# Mutating a minibinder against Amycolatopsis EspC

The starting design is an 82-residue helical minibinder that lies along the helices of its target, the excreted virulence factor EspC from Amycolatopsis. All structures and outcomes here come from computation, and no affinity has been measured.

Target sequence: MISKHGLDVLLNDYRTAANLMDKAAATLEYASVSISSAGPEFTRISSKLINDVNDVCAAIGSAYNKLNEVTPDED

Starting binder: MELTPRQKELIDKALRMFAENPLPPEEELMALGEEIAEAATPAQIEEVARVLEEKLSAGIALFFYGVMKRHQIRKKYGIVDD

Modelled complex:
């Protein structure tokens, strides 16, 4: 049982988390343009990091959509 | 046959950007990647990354791959940007 306000707070928290992860992903992606200069193994490391962060973004999005399906109680 | 003329044109734009600047501005590269991904299938995203790796580098391909995949993730889940 969740109030309208409580649900809105949760939705906003998940949106905030998704935006933070987007920024982290963008930073790692831009770094990947030059990463091979640090050594050949860093392309593999960068690929795993980018894929892992994108997986988290998808998981947050899935959770957000499930929260959006909840019908809150009237305040 | 996998890539549209528009997608090939946008790949050419990426090639020109890196020919002019070894590290183009992040915002310009992100916007380009999002434009390529706008109507792309998952198979087309993979092909774009393969072409960019071949013509430029693995690091550049990873950049565009990540940007394109995340663009589609955000569209799929409808998360509202701040």
């Amino acid at each position: 049982m969740i109030s309208k306000h409580g649900l809105d707070v949760l939705l906003n928290d998940y949106r905030t988390a998704a935006n933070l992860m987007d920024k982290a992903a963008a930073t790692l992606e831009y770094a990947s343009v030059s990463i091979s200069s640090a050594g050949p193994e860093f392309t593999r490391i960068s690929s795993k990091l980018i894929n892992d962060v994108n997986d988290v973004c998808a998981a947050i999005g899935s959770a957000y959509n499930k929260l959006n399906e909840v019908t809150p109680d009237e305040d | 046959m996998e890539l549209t003329p528009r997608q090939k044109e946008l790949i050419d734009k990426a090639l020109r950007m890196f020919a002019e600047n070894p590290l183009p501005p992040e915002e310009e590269l992100m916007a380009l990647g999002e434009e390529i991904a706008e109507a792309a299938t998952p198979a087309q995203i993979e092909e774009v990354a393969r072409v960019l790796e071949e013509k430029l580098s693995a690091g550049i391909a990873l950049f565009f791959y990540g940007v394109m995949k995340r663009h589609q993730i955000r569209k799929k889940y409808g998360i509202v940007d701040d």

The binder's fourth helix runs from Leu62 and Phe63, near target Ser32, to Arg70, which forms salt bridges with target Asp22 and Glu29. The loop after its first helix meets target Tyr30 and Val33, while its tail reaches target Ala18 and Gly61. Each round mutates the current lead, initially this design, and is compared with it.

## 1. What does changing aspartate 81 to glutamate do?

Asp81, in the binder's tail, only grazes target Asn19. Predicted binding is about the same, and the lead stays. Glutamate grazes Asn19 too, so the extra length seems to add nothing.

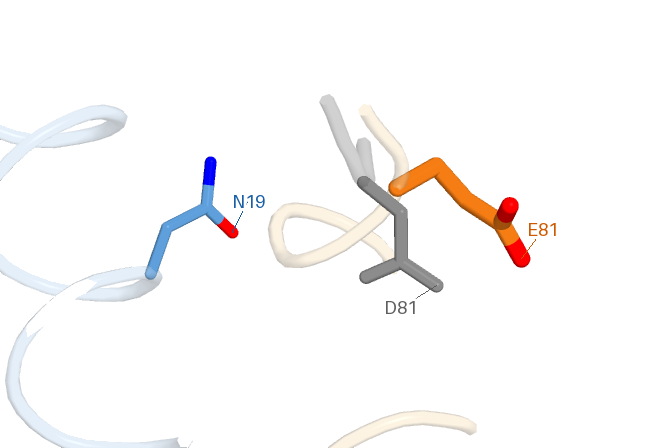
Aspartate 81 to glutamate beside Asn19, with old side chains gray, new ones orange and target residues blue. Throughout, dashed lines are the polar contacts of just the one model drawn; the discussion ignores those that don't recur across predictions.

## 2. How do glutamine 7 to leucine and valine 80 to isoleucine fare?

Gln7, in the first helix, has no lasting target contact, and Val80, in the tail, brushes target Arg15 and Asn19. The pair is predicted to bind better and becomes the current lead. Leu7 stays off the interface, while Ile80 rests against target Ala18 and Asp22, and binder Asp81 gains a backbone hydrogen bond to Asn19. A better-seated tail is plausible, though neither mutation is tested alone.

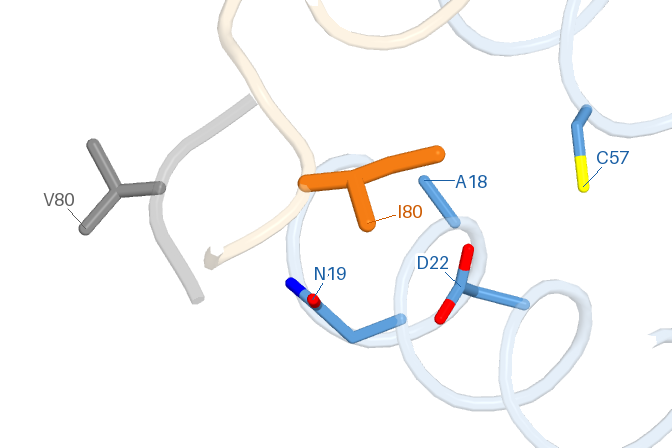
Valine 80 to isoleucine near target Ala18, Asn19, Asp22 and Cys57, with the old binder overlaid on the new pose.

## 3. What follows from isoleucine 79 to leucine?

The tail's Ile79 touches target Arg15, Ala18, Ile60, Gly61 and Tyr64, and makes backbone hydrogen bonds to Arg15 and Asn19. The variant is predicted to bind far more weakly and is dropped. Leucine keeps most of the packing but loses Ile60 and both bonds, and binder residues 80 and 81 lose contacts too. Isoleucine's branch near the backbone may hold the tail in shape.

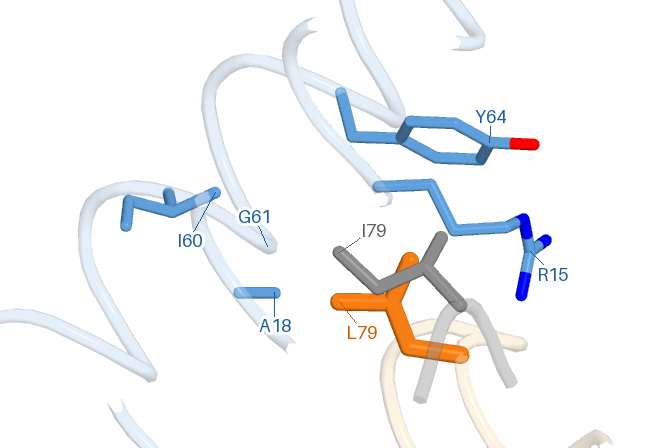
Isoleucine 79 to leucine among target Arg15, Ala18, Ile60, Gly61 and Tyr64.

## 4. What about leucine 23 to glycine with isoleucine 79 to lysine?

Leu23, in the first loop, covers target Tyr30 and Val33, while Ile79 holds the tail against the target. Predicted binding is far worse, so the lead stands. Neither replacement keeps a stable contact. Glycine has no side chain to bury and lysine brings positive charge near target Arg15, so either could be responsible.

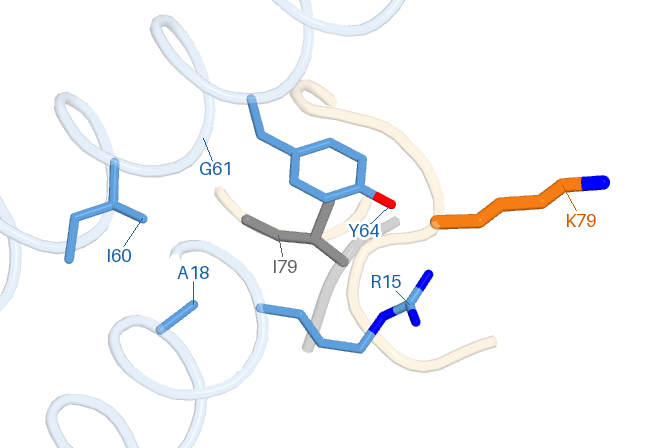
Isoleucine 79 to lysine, with target Arg15, Ala18, Ile60, Gly61 and Tyr64.

## 5. What happens when methionine 30 and tyrosine 77 both become asparagine?

Met30, in the second helix, touches target Ala26, and the tail's Tyr77 lies over target Ala58, Gly61 and Ser62. The prediction hardly moves, and the lead is retained. Binder Asn30 loses contact, but Asn77 still meets Gly61 and hydrogen-bonds to the backbone of target Cys57, perhaps offsetting the lost packing.

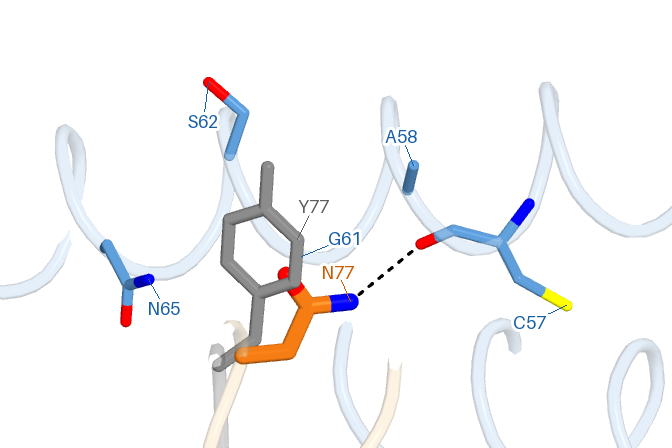
Tyrosine 77 to asparagine near target Cys57, Ala58, Gly61, Ser62 and Asn65.

## 6. Where does leucine 29 to tyrosine lead?

Leu29, in the second helix, leans on target Tyr30. This mutant is predicted to bind worse and is set aside. The new ring reaches Tyr30 and target Val33, but binder Leu23 loses both, and Pro24 loses its backbone hydrogen bond to Tyr30. The ring probably crowds out the loop.

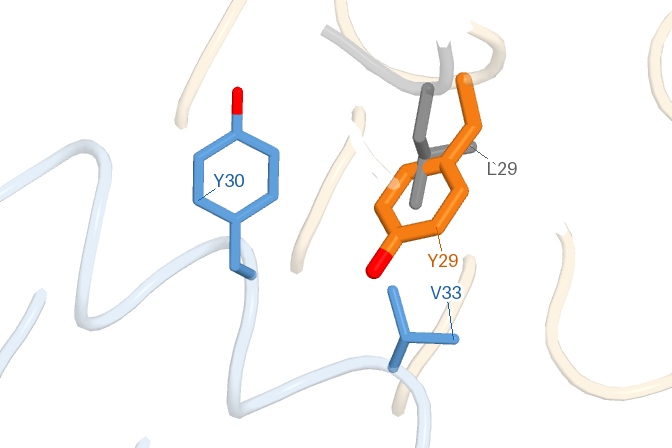
Leucine 29 to tyrosine beside target Tyr30 and Val33.

## 7. What is the effect of isoleucine 73 to threonine?

Ile73, in the fourth helix, contacts target Asn54, Cys57 and Ala58. The threonine version is predicted to bind more tightly and takes over as lead. Thr73 keeps Ala58 and hydrogen-bonds to Asn54, while binder Arg70 gives up its own bond to Asn54 and settles against target Ala26 and Glu29. A small hydroxyl-bearing side chain seems to suit this partly polar spot.

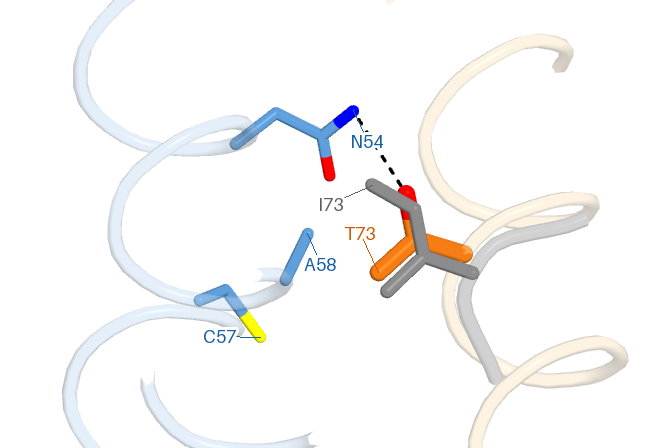
Isoleucine 73 to threonine near target Asn54, Cys57 and Ala58.

## 8. How do proline 25 to arginine and aspartate 82 to glutamate compare?

Pro25, in the first loop, skims target Tyr30, and the terminal Asp82 has no steady partner. Binding is predicted to be much the same, so neither is adopted. Arg25 also skims Tyr30 and Glu82 remains free, suggesting both positions are peripheral.

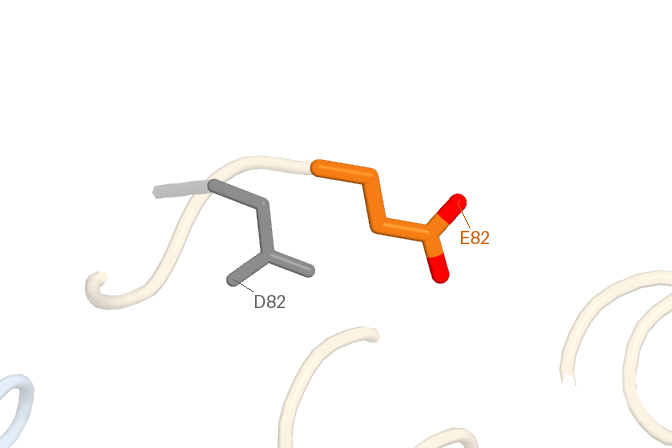
Aspartate 82 to glutamate, with the old binder overlaid on the new pose and no target residue close enough to draw.

## 9. What comes of tyrosine 77 to phenylalanine with isoleucine 80 to aspartate?

Tyr77 covers target Ala58, Gly61 and Ser62, and Ile80 now sits against target Asn19, Asp22 and Cys57. The pair is predicted to bind much worse and is discarded. Phe77 loses Ala58, and Asp80 makes no lasting contact. Repulsion from target Asp22 is a likely contributor, although the two mutations cannot be separated.

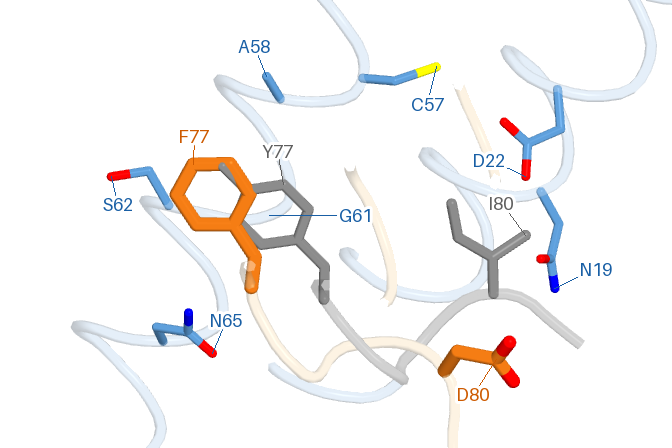
Tyrosine 77 to phenylalanine and isoleucine 80 to aspartate, with target Asn19, Asp22, Cys57, Ala58, Gly61, Ser62 and Asn65.

## 10. What do phenylalanine 63 to valine and lysine 69 to glutamate do?

In the fourth helix, Phe63 nestles against target Glu29, Tyr30 and Val33 and makes a backbone hydrogen bond to Ser32. Lys69 just reaches target Asn54. Predicted binding is far weaker, and the lead is unchanged. No reliable pose emerges, so new contacts cannot be read. Losing the ring may remove an anchor, but the charge reversal could also matter.

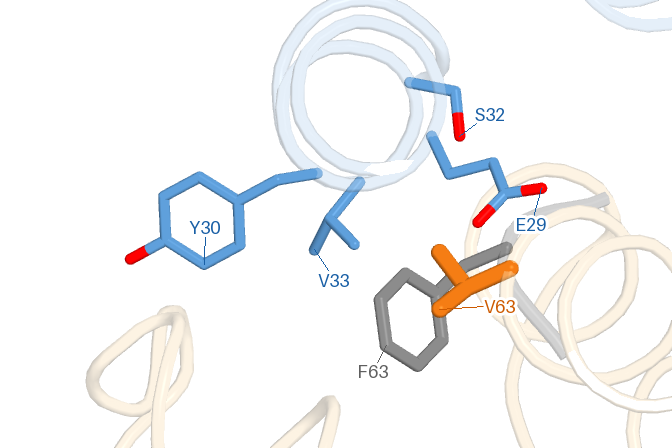
Phenylalanine 63 to valine, with target Glu29, Tyr30, Ser32 and Val33.

## 11. What about leucine 62 to valine with methionine 68 to phenylalanine?

On the same helix, Leu62 touches target Ser32, Ser46, Ser47 and Ile50, while Met68 has no regular target contact. This design is predicted to bind better and becomes the current lead. Val62 keeps only the Ser32 and Ser47 contacts, and Phe68 stays off the target. Binder Asp81 adds contact with target Asn19, while Ile79 loses Ala18 and Gly61. The contacts do not explain the gain or show which mutation supplies it.

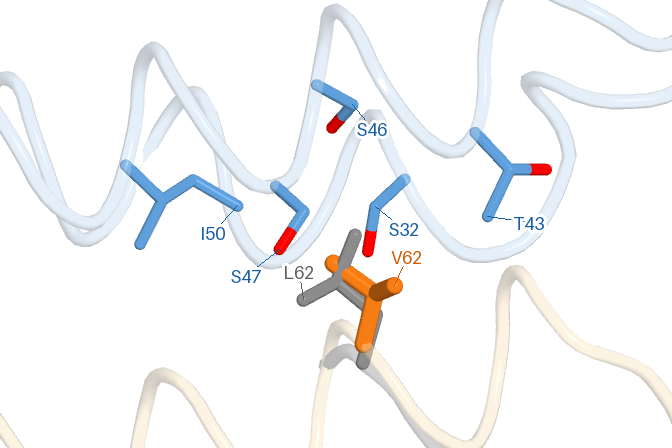
Leucine 62 to valine near target Ser32, Thr43, Ser46, Ser47 and Ile50.

## 12. How do leucine 23 to methionine and glutamate 26 to tyrosine fare?

Leu23 lies against target Tyr30 and Val33. Glu26, in the second helix, touches Tyr30 and shares a backbone hydrogen bond with it. The variant is predicted to bind far more weakly and is not kept. Both replacements retain their packing partners, but the bond disappears, as do contacts from binder Met30 to target Ala26 and from Arg70 to target Asp22. The binder may be sitting slightly differently.

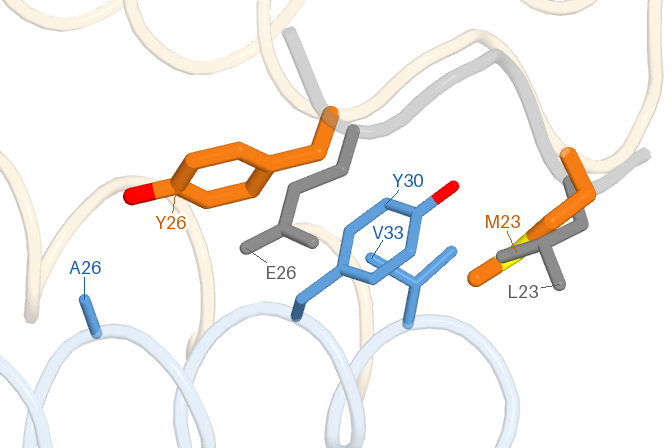
Leucine 23 to methionine and glutamate 26 to tyrosine, with target Ala26, Tyr30 and Val33.

## 13. What follows from threonine 73 to phenylalanine?

Thr73 hydrogen-bonds to target Asn54 and touches Ala58. The prediction is for much weaker binding, so threonine stays. Phe73 meets target Cys57 and Ala58 but cannot make the side-chain bond, and binder Ile80 loses Cys57. As in round 7, the site appears to prefer a small polar residue to hydrophobic bulk.

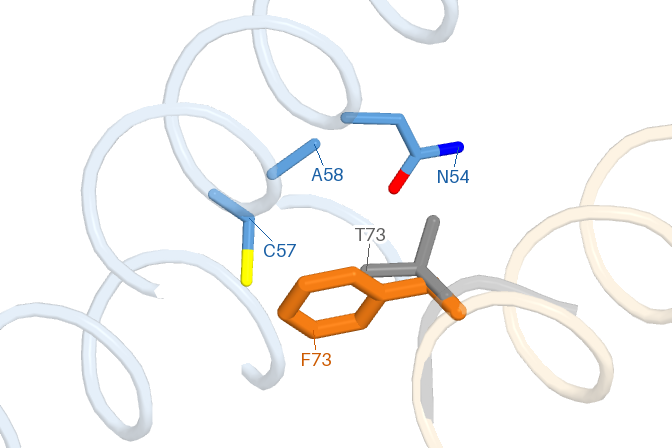
Threonine 73 to phenylalanine near target Asn54, Cys57 and Ala58.

## 14. What happens with leucine 23 to phenylalanine and valine 67 to methionine?

Leu23 covers target Tyr30 and Val33, while Val67, in the fourth helix, brushes target Glu29. The pair is predicted to bind worse and is left behind. Met67 still only brushes Glu29, but Phe23 shifts to target Ser34, and binder Glu26 loses its bond to Tyr30. The ring may fit poorly where leucine sat.

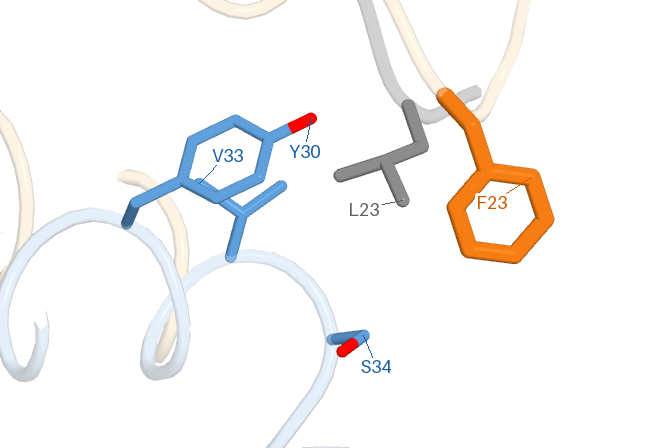
Leucine 23 to phenylalanine, with target Tyr30, Val33 and Ser34.

## 15. Where do glutamate 26 to glutamine and valine 62 to isoleucine lead?

Glu26 holds target Tyr30, and Val62 meets target Ser32 and Ser47. Weaker binding is predicted, and the lead carries on. Ile62 adds target Thr43, while Gln26 still touches Tyr30 but hydrogen-bonds to the backbone of target Ala26 instead. Binder Met30 and Arg70 lose the same contacts as in round 12, hinting at position 26 without isolating it.

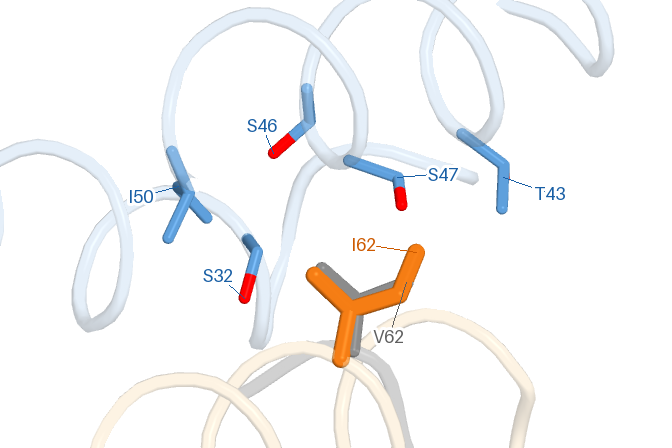
Valine 62 to isoleucine near target Ser32, Thr43, Ser46, Ser47 and Ile50.

## 16. What do valine 62 to histidine and tyrosine 77 to tryptophan do?

Val62 sits between target Ser32 and Ser47, and Tyr77 spans target Ala58, Gly61 and Ser62. The combination is predicted to bind far worse and is dropped. His62 only grazes target Glu29 and Ser32, and Trp77 keeps just Gly61. Binder Phe63 loses its hydrogen bond to Ser32, and Arg70 its salt bridge to target Asp22. Either larger ring could be unseating the fourth helix.

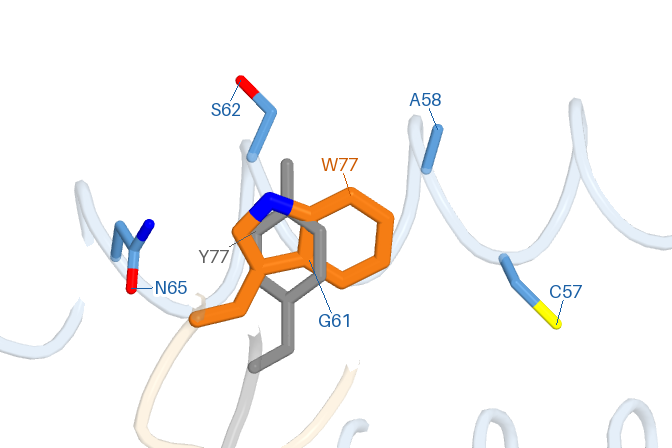
Tyrosine 77 to tryptophan, with target Cys57, Ala58, Gly61, Ser62 and Asn65.

## 17. What comes of valine 67 to threonine with aspartate 81 to asparagine?

Val67 lightly contacts target Glu29, while Asp81 rests against target Asn19 and makes a backbone hydrogen bond to it. Predicted binding is essentially unchanged, and the lead remains. Thr67 sits more fully against Glu29, and Asn81 keeps both interactions, so the charge at position 81 seems dispensable.

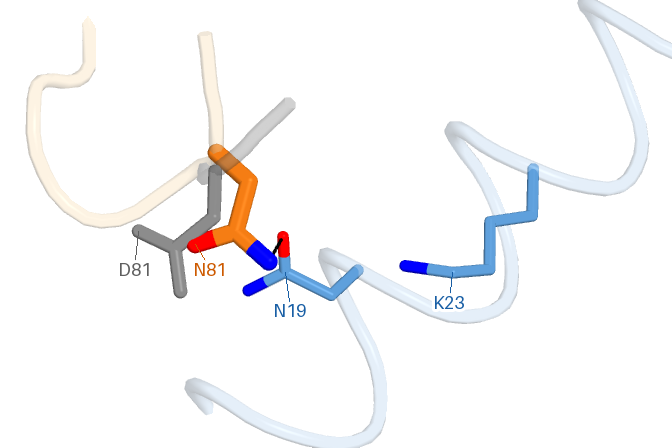
Aspartate 81 to asparagine beside target Asn19 and Lys23.

## Which design comes out best?

The lead from round 11 is predicted to bind far better than the start, with a confidently modelled interface. It carries glutamine 7 to leucine, leucine 62 to valine, methionine 68 to phenylalanine, isoleucine 73 to threonine and valine 80 to isoleucine.

Final binder: MELTPRLKELIDKALRMFAENPLPPEEELMALGEEIAEAATPAQIEEVARVLEEKLSAGIAVFFYGVFKRHQTRKKYGIIDD

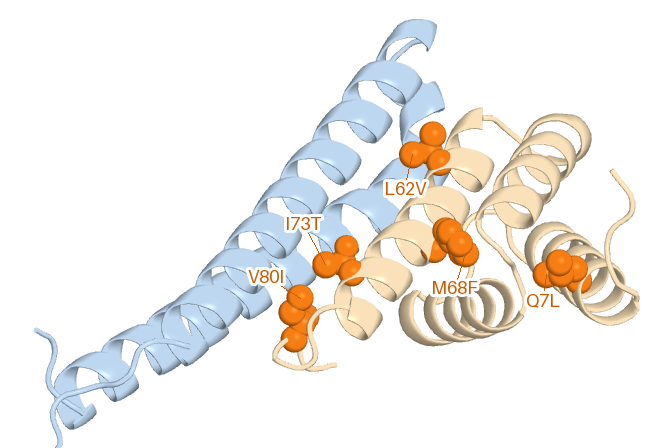
The final complex, with the target pale blue, the binder pale orange and the side chains that differ from the start as orange spheres.

## What does this target want from a binder?

The predictions favor hydrophobic cover for target Tyr30 and Val33 from binder Leu23, Leu29 and Phe63, with Glu26 alongside. On the fourth helix, they favor a compact Val62 by target Ser32, a positive Arg70 between target Asp22 and Glu29, and a small hydrogen-bonding Thr73 at target Asn54. In the tail, they favor the branched, nonpolar Ile79 and Ile80, near target Arg15 and Cys57 respectively.

Single mutations argue against aromatic bulk at binder positions 29 and 73, and against even leucine at 79. Paired mutations suggest, less firmly, avoiding replacements for Leu23, Glu26 and Phe63, rings at 62, tryptophan at 77, and charge at 79 or 80.